# Side-chain replacements in a minibinder against an OmpH family protein

The target is an OmpH family outer membrane protein from the Bacteroidota/Chlorobiota group, possibly a single domain: MIKKIHLMVLVLLITAGSAYSQQHKVGYINPQAVLEALPEREVIERRISQLIQEKEQEYEVEIREFQEELVAFREASERMSQENRTREENRLRQKDQNLTQRLNVLQREIQQRQNELMQPLMIEIEEAIASVAKEQGLDYVLNQETGNAQPIIVFSSAMAKSNLDITQKVINKLTQ

The starting binder has 67 residues: SKIFELEAEIFKLRTKIKRLKVELHTVPDDDDDEIEEIAEELEAALAELKEARYELREEKAKRAASQ

Predicted complex (target, then binder):
């Protein structure tokens, strides 16, 4: 009786383990290819180009104003007292330093705006990936490549490419 | 993205070069040390710009090939 109970418990444990042992399905995607296929990318690129042009014009005005002050100082410096010359030199040096820092600020603003414009699109892509992954019963979706187009996935079978690569399905979902 | 980083870097280099050219024209002709310092910085910025433009072209070519 006890031996039959232990055998029945062992069989139940083996059967239960087999019923819960499922393979996880892993899909993969090329997010760069998705991004390149979306018309929103062209719109974002045009807005970034306009922003860069605006920032270039902004800084050019500041450079031109500083150049005018430098020329005026050079023309007047021989007629200035030593005290006034030193004061004006210090003021112009400070303005020069501020223009250098201004350039770094403008570069950072461009990078921040690039990220801000791209973020809603990246969220939309992530949501589409999640939606397609649910429809396909995938547990994970891996990036196929690094940002430099270097493969992360070295090999996939033809069946895996056909069934587990969701790149085109995500593109289709986002463009309909 | 790498393209965005390069675009912002090229902006910075182009505007830095413009400013260095202004400074070079404003420095007194007899201040050899300041002229040399600005010229060296300008030469370095021009070399960096050339490299960044090359990298941007390469990155755009990779993007086109991935389609």

The site is helical. The binder's first helix lies along nonpolar target residues, including I48, I52, I63, L70 and L103, interspersed with polar ones such as E56, D96 and Q107. Its second helix ends near target E36. All structures and binding outcomes here are computational predictions, not measurements.

## 1. K12S

Replacing binder K12 with serine is expected to reduce affinity sharply. Lysine lies against target L103 and Q107 and hydrogen-bonds to N104. Serine is probably too short to do the same, although the design cannot be placed reliably on the target.

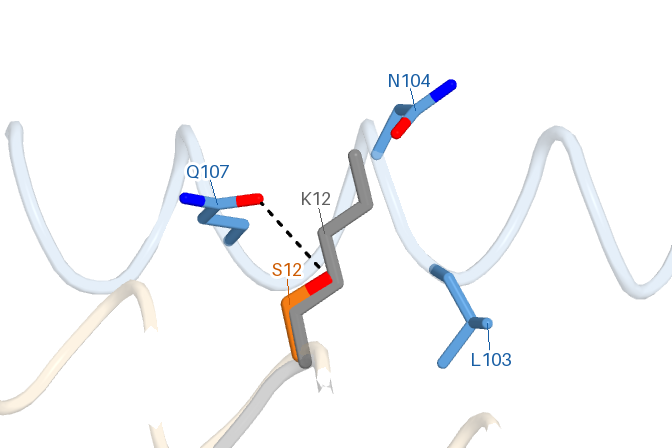
K12S, with the old side chain in gray, the new in orange, and target L103, N104 and Q107 in blue. In every panel, a dashed line is a polar contact in that particular model; the description keeps to bonds found in a majority of the models.

## 2. T15F

T15F brings a predicted loss against the starting design. The threonine rests on target Y59 and L103. A rigid phenyl ring may be hard to accommodate there, but its modelled position is too uncertain to confirm this.

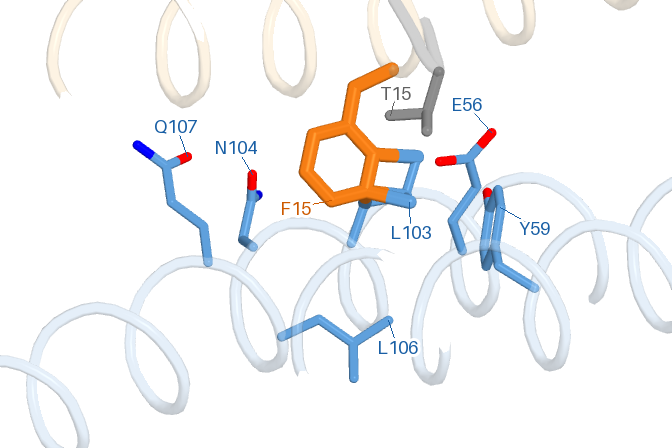
T15F among target E56, Y59, L103 and L106.

## 3. K12R

Arginine in place of binder K12 is predicted to diminish binding, and no dependable complex emerges. Since the positive charge is preserved, lysine's fit against target L103, N104 and Q107 seems to depend on its shape too.

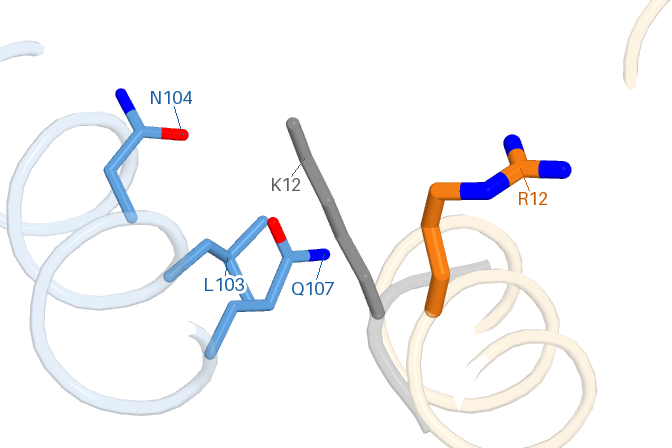
K12R beside target L103, N104 and Q107.

## 4. F4E and E9D

Together, F4E and E9D give a large predicted loss. Binder F4 contacts target I48, Q114 and M118, whereas E9 only grazes Q107. Putting a charge among nonpolar neighbours is a plausible cause, but the new arrangement is uncertain and neither replacement is tested alone.

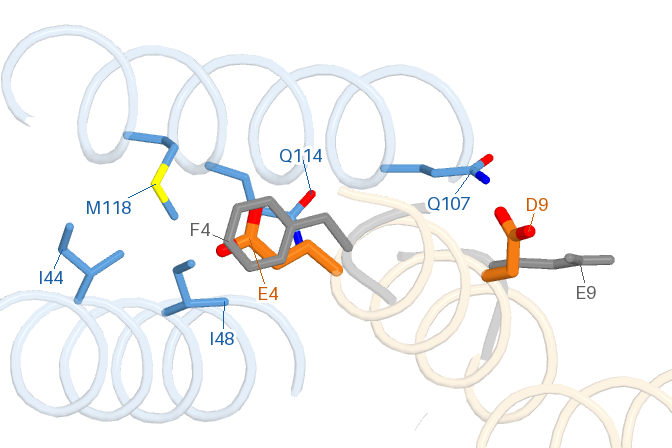
F4E and E9D overlaid on the earlier pose, with target I48, Q107, Q114 and M118.

## 5. Q67I

Q67I leaves predicted affinity about the same. Either side chain at the binder's terminus touches target E36, suggesting little preference between them. The starting design remains the current lead.

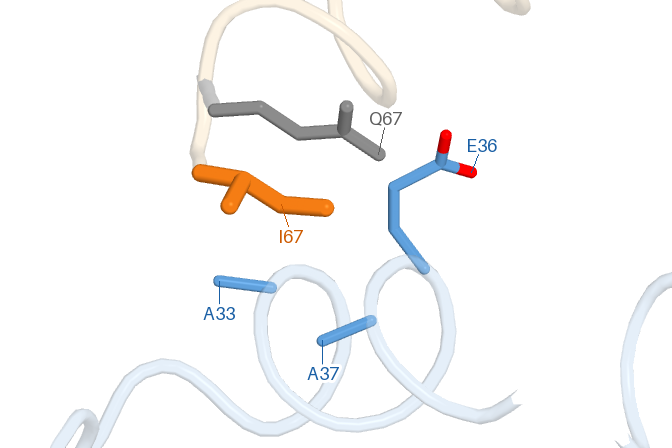
Q67I near target A33, E36 and A37.

## 6. E23L

E23L is expected to enhance affinity. The binder's glutamate sits close to the negatively charged target D96, while leucine only brushes F66, L70 and D96. With so little new contact, relief of repulsion is the likely explanation. The gain comes even though binder F11 and K12 lose touch with target L103, and this design becomes the current lead.

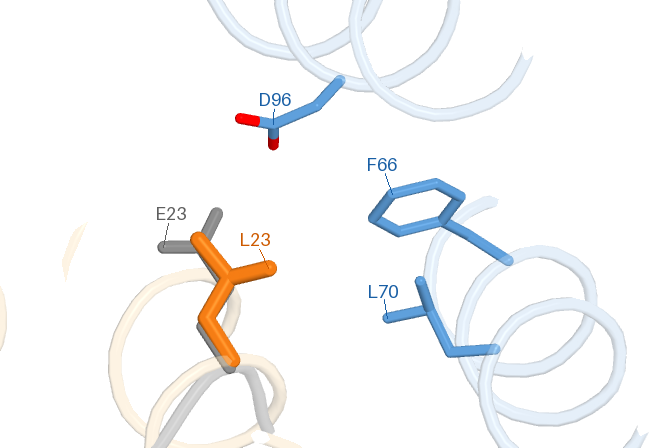
E23L facing target F66, L70 and D96.

## 7. F4M

A predicted loss follows from F4M. Methionine retains target Q114 and M118 but exchanges I48 for E45, and binder A8 and F11 lose contact with target Q111 and Q107, respectively. The broad aromatic ring may seat this end of the helix better than a flexible chain.

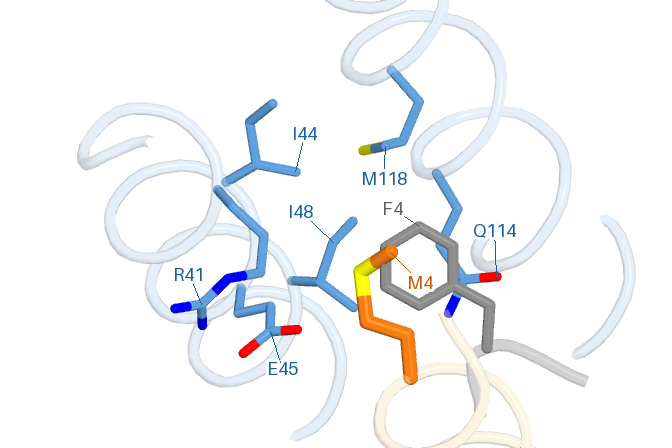
F4M among target E45, I48, Q114 and M118.

## 8. E7M

With E7M, expected affinity is essentially unchanged. Glutamate scarcely reaches target I48, I52 and Q114, whereas methionine settles against both isoleucines. The added nonpolar contact yields no clear benefit in this design, so the current lead stands.

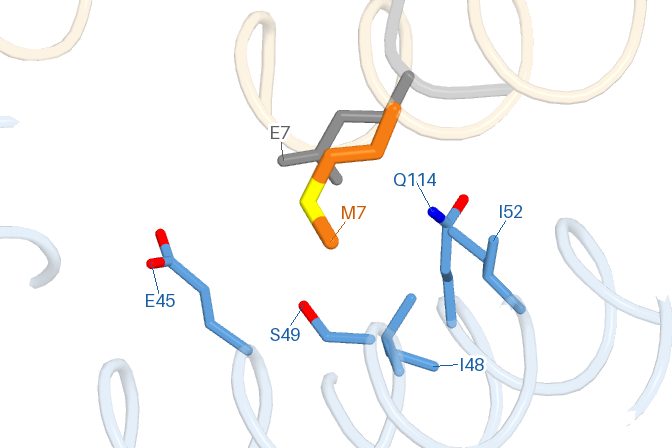
E7M beside target I48, I52 and Q114.

## 9. V22E

V22E is predicted to diminish binding greatly. Valine meets target I63 and Q67; glutamate keeps only I63, and binder T26 parts from target L70. The cost probably lies in drawing a carboxylate out of water and holding it against a hydrophobic side chain.

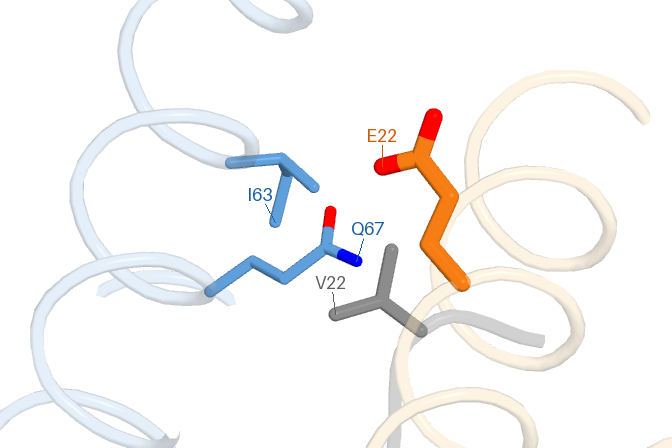
V22E with target I63 and Q67.

## 10. R63H

R63H makes no appreciable difference to predicted binding. Arginine forms salt bridges with target E36 and E45 but also approaches the positive R41, while histidine simply leans on Q32 and E36. Losing attraction and repulsion together may balance out. The current lead keeps R63.

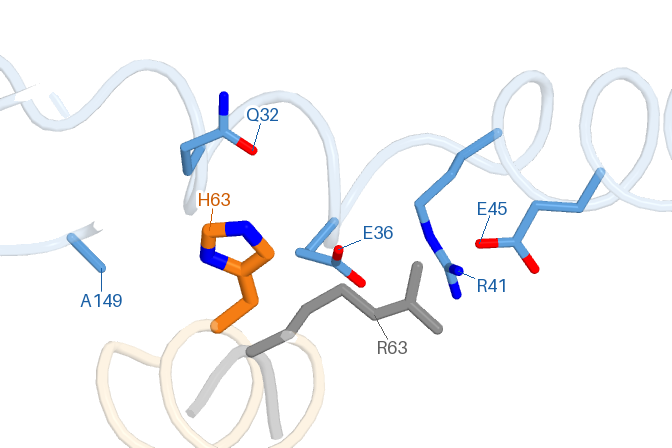
R63H near target Q32, E36, R41 and E45.

## 11. A8F

For A8F, the predicted loss is large. Alanine touches target Q111, and phenylalanine extends this to Q107 and I110. However, binder F4 loses its contact with target M118 and its backbone hydrogen bond to Q114, while binder F11 leaves target K55. The ring appears to gain local contact by displacing its neighbours.

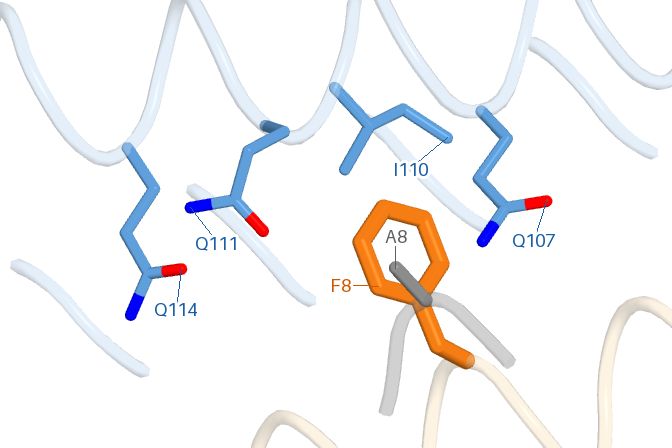
A8F against target Q107, I110, Q111 and Q114.

## 12. F11N and T15S

Combining F11N with T15S is expected to reduce affinity severely. In the current lead, F11 nestles among target I52, K55, E56, L106, Q107 and I110, and T15 meets Y59 and L103. Smaller polar residues presumably leave this surface poorly covered. No trustworthy arrangement is found, and the two effects cannot be separated.

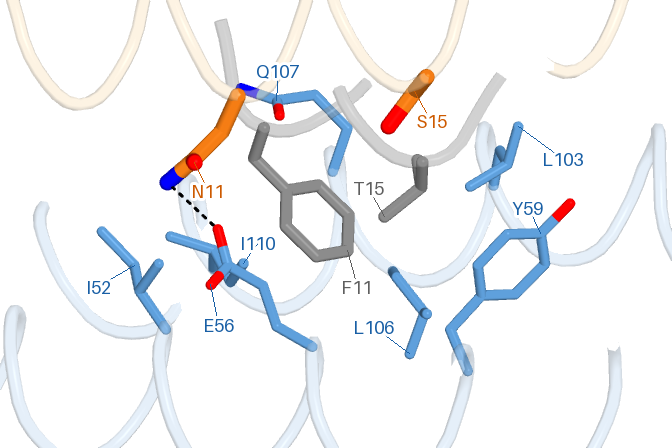
F11N and T15S with target I52, Y59, L103, L106 and I110.

## 13. L23Y and T26L

The pair L23Y and T26L is predicted to diminish binding. Tyrosine contacts target D96 and hydrogen-bonds to R93, while leucine keeps threonine's contact with target L70 and adds L92. Binder E34 also gains a salt bridge to target R93. These apparently favorable contacts do not explain the result.

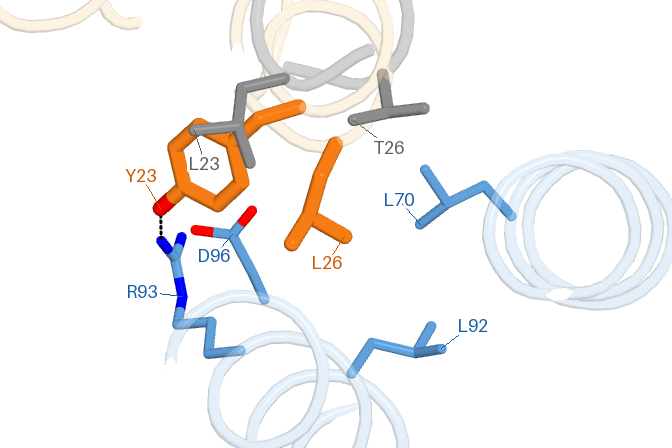
L23Y and T26L, with the old binder overlaid on the new pose, beside target L70, L92, R93 and D96.

## 14. E7M and T26A

E7M together with T26A produces a predicted gain. Methionine lies along target E45, I48, S49 and I52, where glutamate made little contact, and alanine touches target L70 as threonine did. Binder F4 adds target I44 and E45, and binder F11 recovers target L103.

Because E7M alone is neutral, T26A seems to matter, either by itself or in combination. A smaller residue may let the helix settle more favorably. Both replacements join E23L in the current lead.

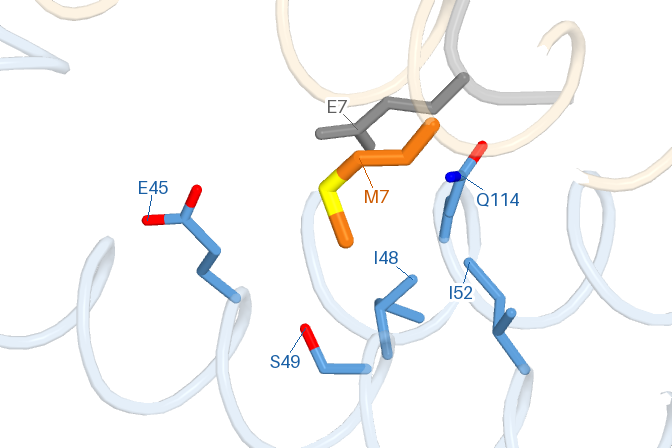
E7M alongside target E45, I48, S49 and I52.

## 15. F11Y

Expected affinity falls steeply with F11Y. Phenylalanine occupies a largely nonpolar pocket that includes target I52, L103, L106 and I110. Tyrosine's extra hydroxyl may lack room or a hydrogen-bonding partner there, though the design has no reliable bound structure to inspect.

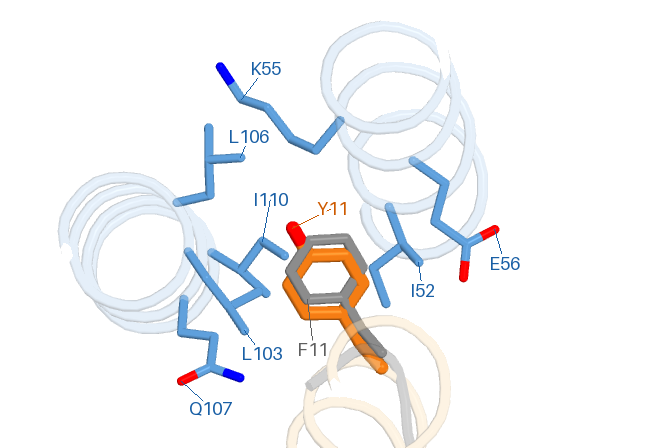
F11Y surrounded by target I52, L103, L106 and I110.

## 16. T15M

T15M is predicted to boost binding substantially. Methionine preserves threonine's contacts with target Y59 and L103 and also reaches E56. Elsewhere, binder K18 gains contact with target E60, while binder D29 loses a salt bridge to target R74. A flexible, unbranched chain can probably fill space that phenylalanine's ring cannot fit. The replacement is kept.

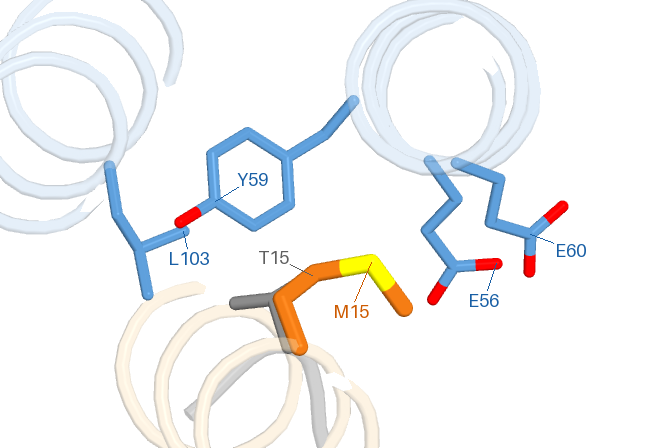
T15M among target E56, Y59, E60 and L103.

## What the target favors

The best design carries E7M, T15M, E23L and T26A, for a large predicted gain over the start: SKIFELMAEIFKLRMKIKRLKVLLHAVPDDDDDEIEEIAEELEAALAELKEARYELREEKAKRAASQ

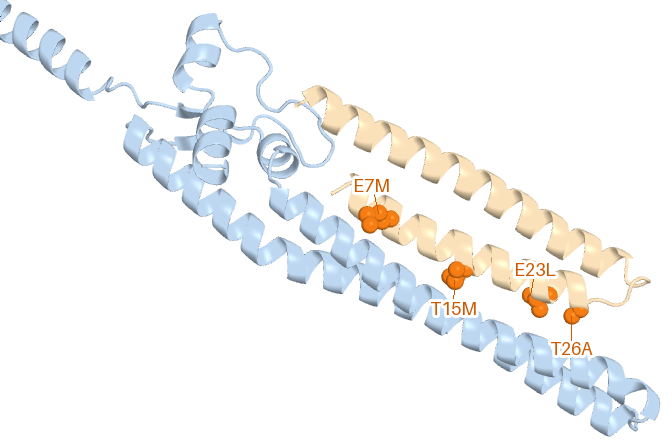
The final complex, with the target pale blue, the binder pale orange and the replaced side chains as orange spheres.

The predictions favor an interface carried by the binder's first helix, with phenylalanine at position 4, against target Q114 and M118, and at 11, between target I52 and I110. Binder position 15 does best with flexible methionine beside target Y59 and L103. At position 12, lysine, which reaches target N104, is preferred to serine or arginine.

Further along the binder, the favored residues are nonpolar valine at 22 and uncharged leucine at 23, with small alanine at 26 when paired with methionine at 7. Binder R14, K18 and R19 form modelled salt bridges to target E56, E60 and D96, respectively, although their importance is untested. Binder positions 63 and 67 tolerate the replacements tried.

The predictions argue against acidic residues facing target I63 or D96, a bulky ring at binder position 8 or 15, and a hydroxyl on the ring at 11. They favor side chains that fit the available space while leaving neighbouring anchors seated.